# Designing an antibody Fv against a DUF4160 domain-containing protein

The target, a DUF4160 domain-containing protein from Burkholderiales: MKPKIAWVILNMPAVLPPFRAWRIVIYPNDHRPPHVHVLGVEEHARFELLCDLARVKLYSQKGFTLQQLRQLAAYLTRHIGQLCQQWENIHG

The starting Fv, with heavy (H:) and light (L:) chains each numbered sequentially: VH: QVQLVQSGAEVKKPGASVKLSCKASGYTLTDFALNWVRQAPGQGLEWIGRINVKARKTSYAQKFQGRATLTADESTSTAYMELSSLRSEDTAVYFCARIAAGLFGYYSDYWGQGTLVTVSS VL: DIQMTQSPSSLSASVGDRVTITCRASQSVGYDLNWYQQKPGKAPKLLIYASKELESGVPSRFSGSGSGTDFTLTISSLQPEDFATYYCQQNRYTPTTFGQGTKVEIK

This is the structural model for those sequences.
Amino acid sequence: MKPKIAWVILNMPAVLPPFRAWRIVIYPNDHRPPHVHVLGVEEHARFELLCDLARVKLYSQKGFTLQQLRQLAAYLTRHIGQLCQQWENIHG
Amino acid sequence: QVQLVQSGAEVKKPGASVKLSCKASGYTLTDFALNWVRQAPGQGLEWIGRINVKARKTSYAQKFQGRATLTADESTSTAYMELSSLRSEDTAVYFCARIAAGLFGYYSDYWGQGTLVTVSS
Amino acid sequence: DIQMTQSPSSLSASVGDRVTITCRASQSVGYDLNWYQQKPGKAPKLLIYASKELESGVPSRFSGSGSGTDFTLTISSLQPEDFATYYCQQNRYTPTTFGQGTKVEIK
Repeated sequence: MKPKIAWVILNMPAVLPPFRAWRIVIYPNDHRPPHVHVLGVEEHARFELLCDLARVKLYSQKGFTLQQLRQLAAYLTRHIGQLCQQWENIHG
Repeated sequence: QVQLVQSGAEVKKPGASVKLSCKASGYTLTDFALNWVRQAPGQGLEWIGRINVKARKTSYAQKFQGRATLTADESTSTAYMELSSLRSEDTAVYFCARIAAGLFGYYSDYWGQGTLVTVSS
Repeated sequence: DIQMTQSPSSLSASVGDRVTITCRASQSVGYDLNWYQQKPGKAPKLLIYASKELESGVPSRFSGSGSGTDFTLTISSLQPEDFATYYCQQNRYTPTTFGQGTKVEIK
């Protein structure tokens, strides 16, 4: 019996400490290009990991302000090496 | 003020190699990746490759794989592009360009002045 | 490789005219489309990135639109300094590729 989607999501470890109340996760079943999800109660963003540039870019979002997205991008960029390694550990 | 200053024009024969330089000032070379782009006379822009010095990663267009080599010297704040086995169709102006990223994407924000390489028999 | 086709290849216009340049990708590149301006003997200069994001210091008469395969650069009121060649660039896929250019000339 496969775990329910909700159970799998709740039991996946975050790849970074939360930024404020928003969780940073990499799903094991996601497709390339490398990216992370940022999850809040009503918010969702996907940031592509530009690992060869050591930067991120916003791929999609709902519920965030522009300033929040800039702050998230800065946070993710500070940790880009770790995020890229974790992506490769999961999907490599 | 950010500036990329490229080496002077070169005249080469077919089969030779050329090594071009791109000296960065006004920023720390390792903080940004660099594109190399060429433009044959009267033609459009063609991407050669990019280098991220800090990550020690290069990427090349398939056409230049094995002929182009991108390097950098942090101590002199200078990036280099070497192109081997030159042919007349390699005659072009060669640009280096800094890669910056915004929230929504990345782009080349500062460009060198270009170096003309002429390959003639 | 993604082929980028610009239209028109060249155009003649007068100061004050509205100029529209299009760029078509051979497959979807999302919003990952940049516009550069190049004057003779000079390096390209970034105008717009991510389809519609105006670079700092670029006059507001320049604007970009589109997503997927079809993109537009618009100059709302052409100025003497705008006579140049314009290039689109997709950077969703490696190798990044440029359109063939659109030359804007003085009528």

Nothing here was measured in the lab; all structures and binding effects are computational predictions.

## Step 1: H:G105F/L:D32H/L:R92S

H:Gly105 in CDR-H3 grazed the target's Lys57, L:Asp32 in CDR-L1 formed a salt bridge with that same lysine, and L:Arg92 in CDR-L3 brushed the target's Tyr59. When it came to replacing all three, predicted binding got far worse. The variant had no reliable pose. Losing the salt bridge or forcing a ring into a glycine's space could have been responsible, but the effects could not be separated.

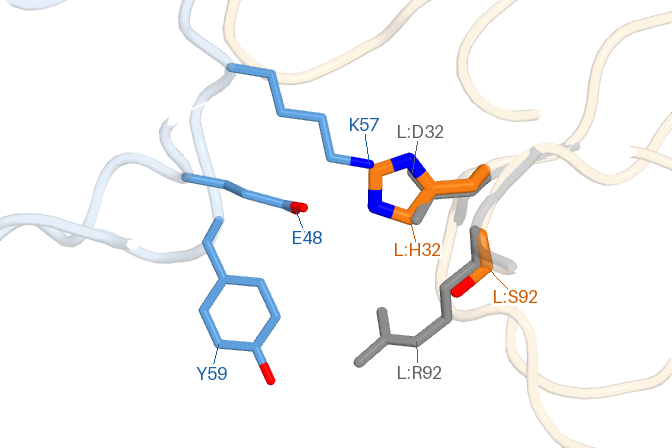
L:R92S and L:D32H, overlaid on the earlier pose near target Glu48, Lys57 and Tyr59, with old side chains gray, new ones orange and target residues blue. Throughout, dashed lines are the polar contacts of just the one model drawn; the discussion ignores those that don't recur across predictions.

## Step 2: L:G30V

L:Gly30, in CDR-L1, had no lasting contact with the target. This substitution was flagged as a possible affinity loss in the predictions. Valine made no steady contact either, although neighboring L:Tyr31 gained a hydrogen bond to the backbone of target Leu58. The contacts did not explain the decline, and the starting design remained the running best.

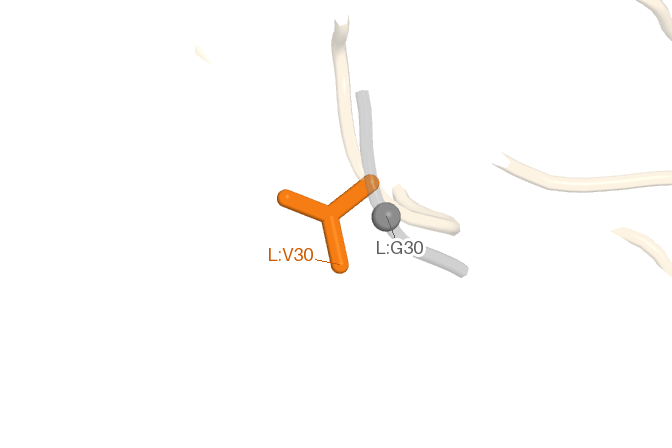
L:G30V, with no target residue near enough to draw.

## Step 3: H:L103Q/H:F104A/H:G105E

In CDR-H3, H:Leu103 made a backbone-to-backbone hydrogen bond with target Leu58 and nestled against Leu58 and Leu69. H:Phe104 lightly touched the target's Lys57, Leu58 and Leu66, and H:Gly105 skimmed Lys57. The computed binding call for this trio was a large loss. No convincing complex emerged. Stripping two hydrophobic side chains from a loop facing leucines probably hurt, though no single substitution could be blamed.

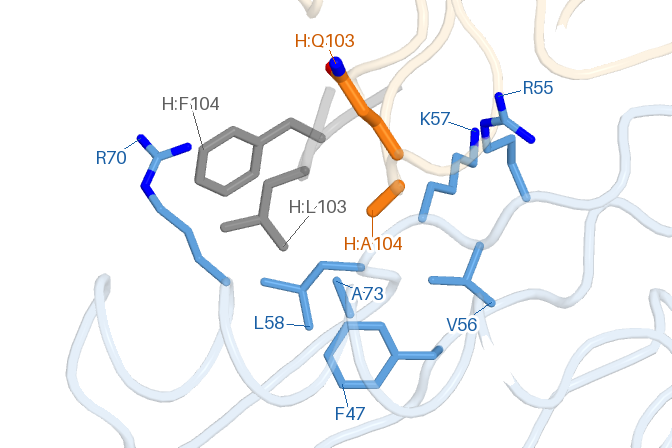
H:L103Q and H:F104A, overlaid on the earlier pose, with target residues including Phe47, Lys57, Leu58 and Arg70.

## Step 4: H:K57A

H:Lys57, in CDR-H2, rested against the target's Asp52. With alanine in its place, predicted binding got better, and the variant became the running best. Alanine still touched Asp52. The lysine had not formed a salt bridge there despite its charge, so a small side chain may have supplied the same contact without the cost of confining a long, flexible one.

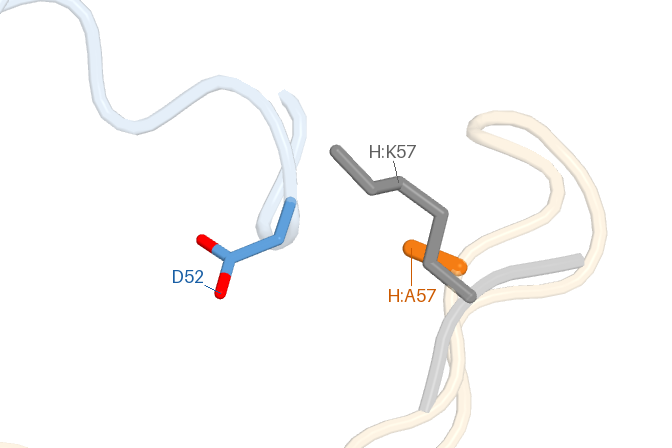
H:K57A beside target Asp52.

## Step 5: L:G30V

The valine substitution was tried again, now alongside H:Ala57, with L:Gly30 still lacking any steady target contact. The predictions flagged a possible affinity loss, and it was not kept. Valine again found no partner. Glycine may have suited this loop's shape better at that stage, but the contacts offered no evidence.

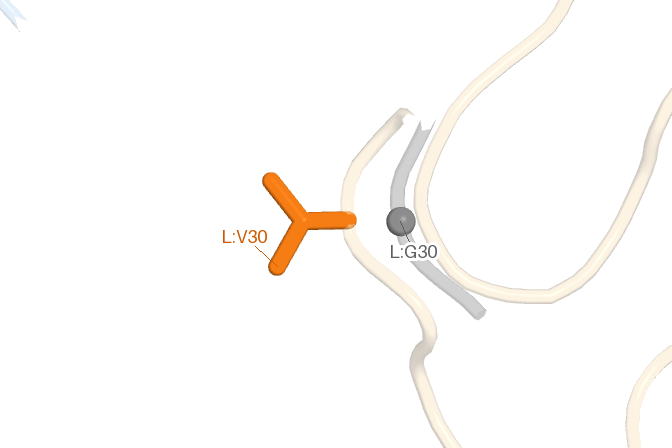
L:G30V, with no target residue within drawing range.

## Step 6: L:D32N

L:Asp32 paired its negative charge with Lys57, on a strand of the target. The predicted call for asparagine was a large loss, and the variant could not be placed with confidence. Asparagine is nearly the same size as aspartate but neutral, which suggested that the charge itself mattered.

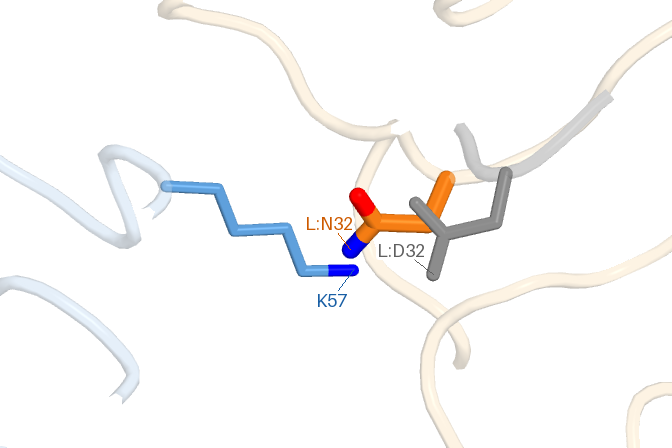
L:D32N near target Lys57.

## Step 7: L:D32Y

The same salt-bridging L:Asp32 was next exchanged for tyrosine. Modelled binding got far worse, again without a dependable pose. An aromatic ring can interact favorably with a lysine, but here it apparently could not stand in for a carboxylate. The aspartate stayed.

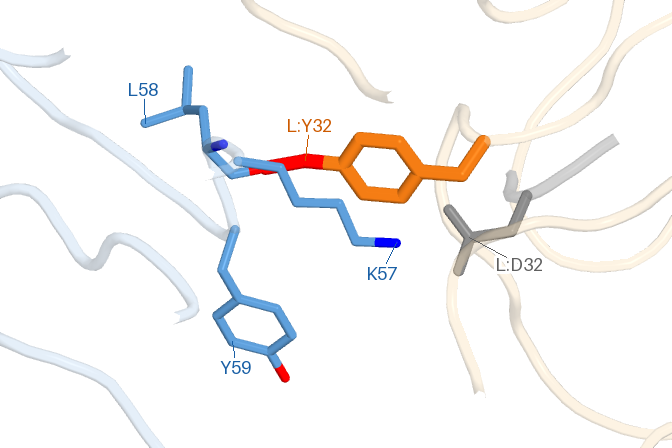
L:D32Y with target Lys57, Leu58 and Tyr59.

## Step 8: L:Y31R

L:Tyr31, next door in CDR-L1, made no persistent target contact in the running best. Arginine was flagged as a possible gain in predicted affinity, and it joined H:K57A in the new running best. It made no persistent contact either. An effect on loop shape or longer-range electrostatics was conceivable, but the contacts left the gain unexplained.

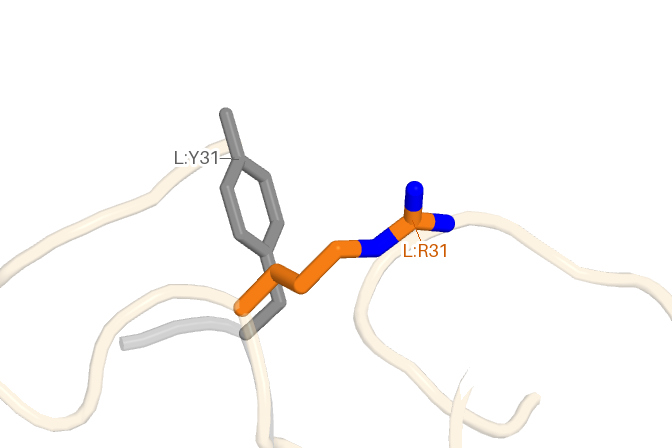
L:Y31R, with no target residue close enough to show.

## Step 9: H:A55P/H:L103I/H:Y106L

H:Ala55 in CDR-H2 brushed target Cys51 and Asp52. H:Leu103 held its backbone hydrogen bond to target Leu58 and lay against Leu58 and Leu69, while H:Tyr106 in CDR-H3 covered the target's Leu50 and Leu53. The computed call for the combination was a large loss.

The new residues all found partners on the target. Proline met Ala54, isoleucine kept the old contacts and added Arg70, and leucine still reached Leu50 and Leu53. However, H:Asn52 lost its hydrogen bonds to the backbone of target Asp52 and Leu53, merely resting on Leu53 instead, and H:Ile99 lost touch with Leu53. Proline may have distorted CDR-H2, though it was never tested alone.

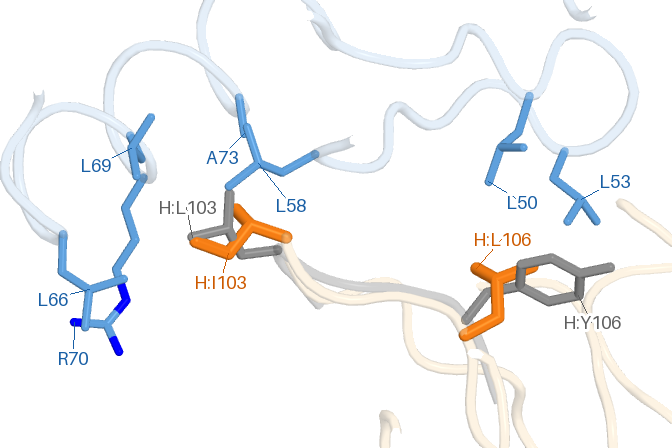
H:L103I and H:Y106L among target residues including Leu50, Leu53, Leu58, Leu69 and Arg70.

## Step 10: H:Y106I

The ring of H:Tyr106 spanned target Leu50 and Leu53. When it came to isoleucine, predicted binding got worse. The new side chain reached only Leu53, and H:Ala57 lost its contact with target Asp52. Isoleucine is hydrophobic, but it was probably too short to cover the patch as tyrosine had.

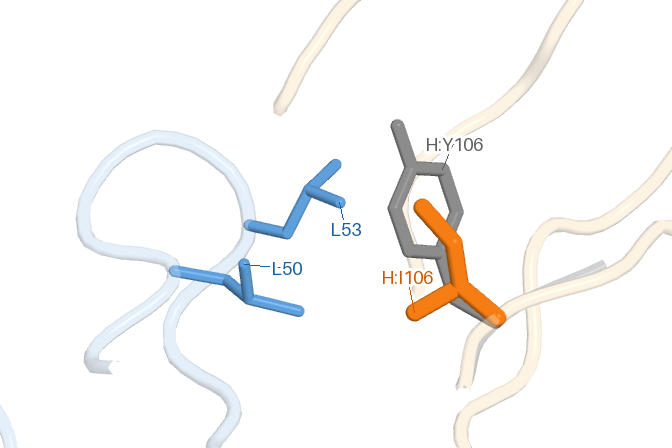
H:Y106I against target Leu50 and Leu53.

## Step 11: H:F104L/H:G105D/H:Y106N

In the running best, H:Phe104 leaned on target Leu58 and Leu66, H:Gly105 grazed Lys57, and H:Tyr106 sat on Leu50 and Leu53. The predictions flagged a possible large affinity loss for the three substitutions, and no trustworthy pose was found. Removing two rings and adding polar groups likely made CDR-H3 a poor match for those leucines, although the individual contributions were unknown.

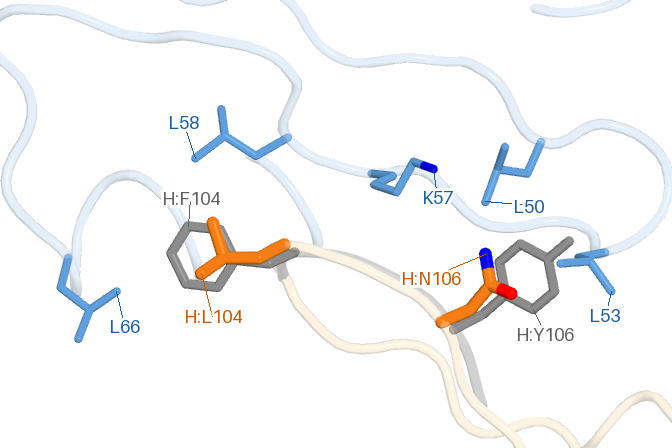
H:Y106N and H:F104L with target Leu50, Leu53, Lys57, Leu58 and Leu66.

## Step 12: H:A101F

H:Ala101, in CDR-H3, sat against the target's Arg55. The predicted binding call for phenylalanine was essentially no change, so it was not adopted. The ring touched both Arg55 and Leu53, but H:Ile99 lost Leu53, H:Ala57 lost Asp52, and L:Asp32 came close to the like-charged target Glu48. The gains and losses may simply have cancelled.

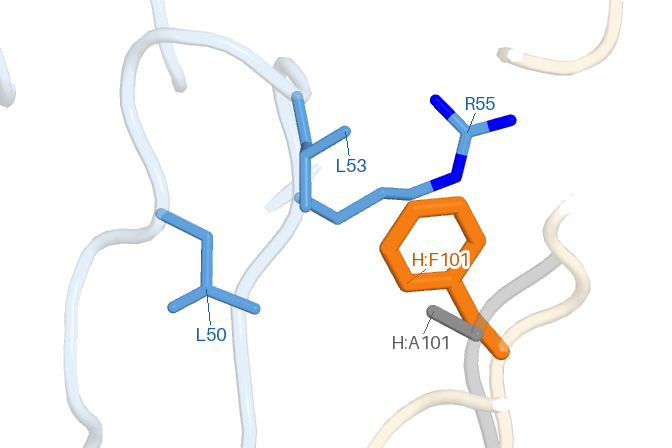
H:A101F with target Leu50, Leu53 and Arg55.

## Step 13: H:N52F

H:Asn52, in CDR-H2, hydrogen-bonded to the backbone of target Asp52 and Leu53. With phenylalanine there, modelled binding got far worse. The ring settled against Leu53 and Ala54, but its side chain could not make those hydrogen bonds. As in step 9, nonpolar contact seemed a poor trade for satisfying the target's backbone.

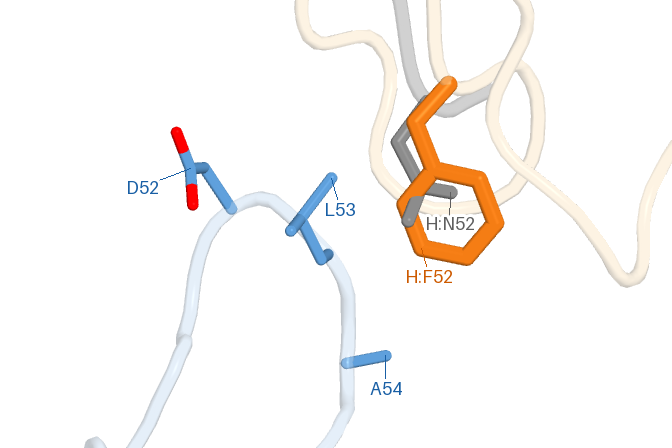
H:N52F with target Asp52, Leu53 and Ala54.

## Step 14: H:L103M

H:Leu103 fitted against Leu58 on a target strand and Leu69 on a helix, while its backbone bonded to Leu58. Methionine drew a flag for a possible large loss of predicted affinity, with no well-defined pose. Hydrophobicity alone was apparently not enough. The site may prefer a compact, branched side chain, consistent with isoleucine preserving the local contacts in step 9, even though that variant lost overall.

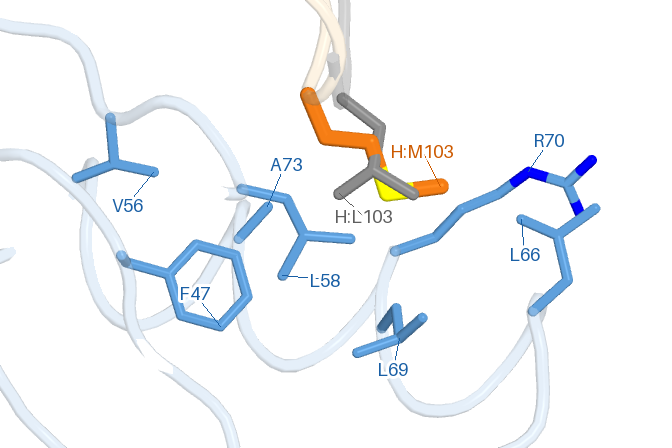
H:L103M among target residues including Phe47, Val56, Leu58, Leu66 and Leu69.

## Step 15: H:Y106E

This step returned to H:Tyr106 and its contacts with target Leu50 and Leu53. The computed call for glutamate was a large loss, and the complex could not be modelled with confidence. Putting a charge against two leucines was probably more costly than the incomplete hydrophobic cover that isoleucine had offered.

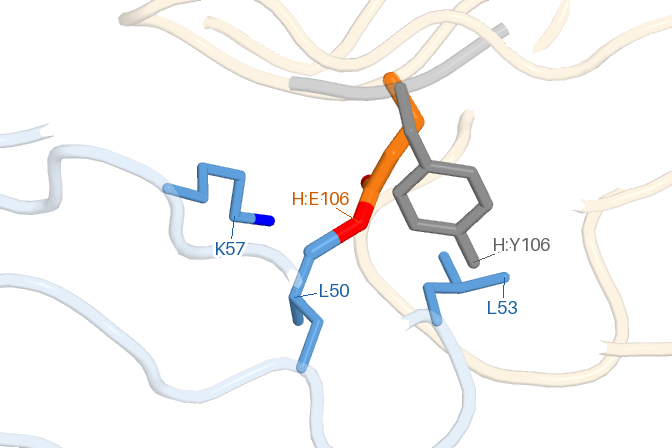
H:Y106E with target Leu50, Leu53 and Lys57.

## Step 16: H:A55L

H:Ala55 made only glancing contact with target Cys51 and Asp52. When it came to leucine, predicted binding stayed about where it was, and alanine was retained. Leucine pressed against Asp52, but H:Ala57 lost that contact and H:Asn52 gave up its hydrogen bond to the backbone of Leu53. The extra bulk seemed to redistribute contacts without adding much.

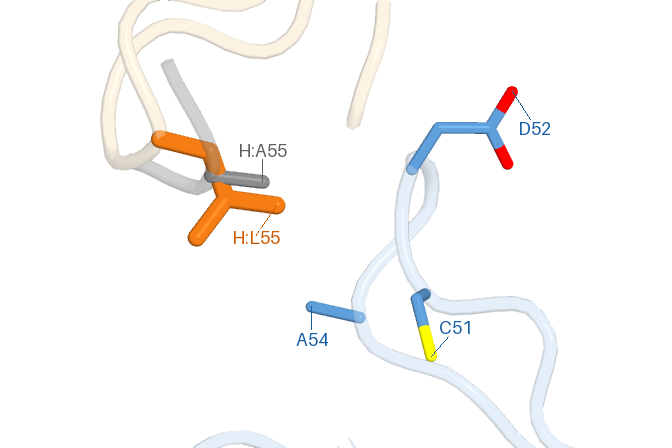
H:A55L with target Cys51, Asp52 and Ala54.

## Step 17: H:A101F/L:G30V/L:T96D

H:Ala101 touched target Arg55, while L:Gly30 and the CDR-L3 residue L:Thr96 had no steady target contacts. Together, the substitutions were flagged as a possible gain in predicted affinity, and the variant became the running best.

H:Phe101 lay against target Leu53 and Arg55, L:Val30 just reached Tyr59, and L:Asp96 made no lasting contact. H:Ile99 lost Leu53 and H:Phe104 lost Leu66. On its own, H:A101F had been neutral, and L:G30V had been unfavorable in two earlier backgrounds. L:T96D was never tested alone, so the gain belonged to the combination, and the contacts did not reveal its source.

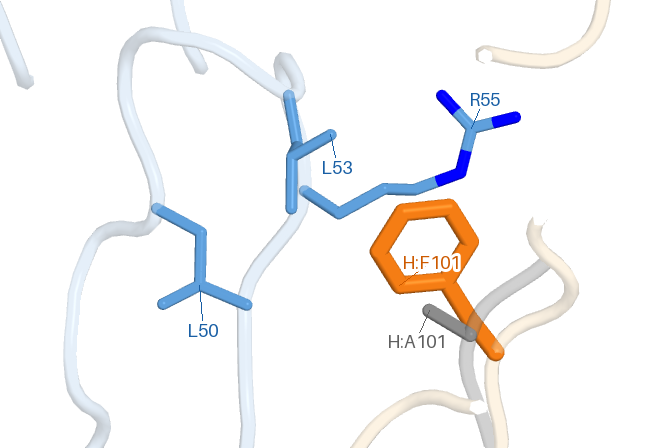
H:A101F with target Leu50, Leu53 and Arg55.

## The overall best design

The design from step 17 was the overall best: VH: QVQLVQSGAEVKKPGASVKLSCKASGYTLTDFALNWVRQAPGQGLEWIGRINVKARATSYAQKFQGRATLTADESTSTAYMELSSLRSEDTAVYFCARIAFGLFGYYSDYWGQGTLVTVSS VL: DIQMTQSPSSLSASVGDRVTITCRASQSVVRDLNWYQQKPGKAPKLLIYASKELESGVPSRFSGSGSGTDFTLTISSLQPEDFATYYCQQNRYTPDTFGQGTKVEIK

It carried H:K57A/H:A101F/L:G30V/L:Y31R/L:T96D, had a confidently modelled interface, and was predicted to bind far better than the starting Fv.

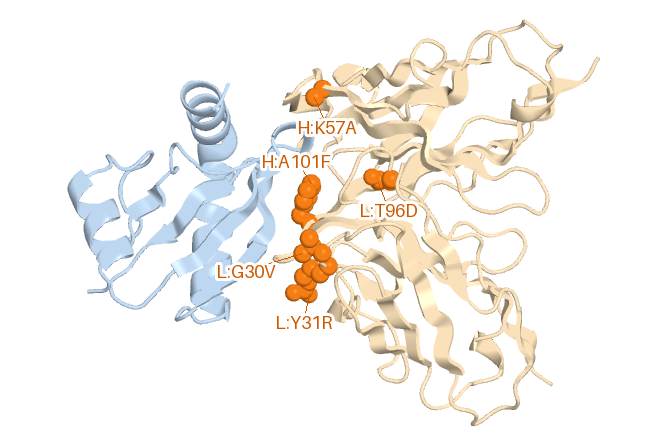
The whole final complex, with the target pale blue, the binder pale orange and side chains that differ from the start as orange spheres.

## What this target wants from a binder

The predictions favored hydrophobic cover from CDR-H3 over two groups of target leucines. H:Leu103 supplied a branched side chain for Leu58 and Leu69, plus a backbone hydrogen bond to Leu58, with H:Phe104 also resting on Leu58. H:Tyr106 supplied a broad ring for Leu50 and Leu53. H:Phe101 added contact with Leu53 and Arg55, though it brought no predicted gain alone.

Around that core, they favored specific polar partners: a negative charge at L:Asp32 for target Lys57, and a small hydrogen-bonding side chain at H:Asn52 for the backbone around Asp52 and Leu53. The final model also had salt bridges from H:Arg50 to target Asp52 and from L:Arg92 to Glu48, although L:Arg92 sat near the like-charged Lys57. H:Asp31 made a backbone hydrogen bond to target Arg55. None of these three positions was varied alone.

The predictions argued against neutralizing L:Asp32, putting a ring in place of H:Asn52, swapping H:Leu103 for methionine, or replacing H:Tyr106 with a shorter hydrophobic or an acidic residue. Every variant that altered H:Gly105 also fared poorly, though always with other substitutions present. The computed gains came with the main anchors left intact: from a small residue at H:57, an arginine at L:31, and a combination whose benefit its separately tested parts had not foretold.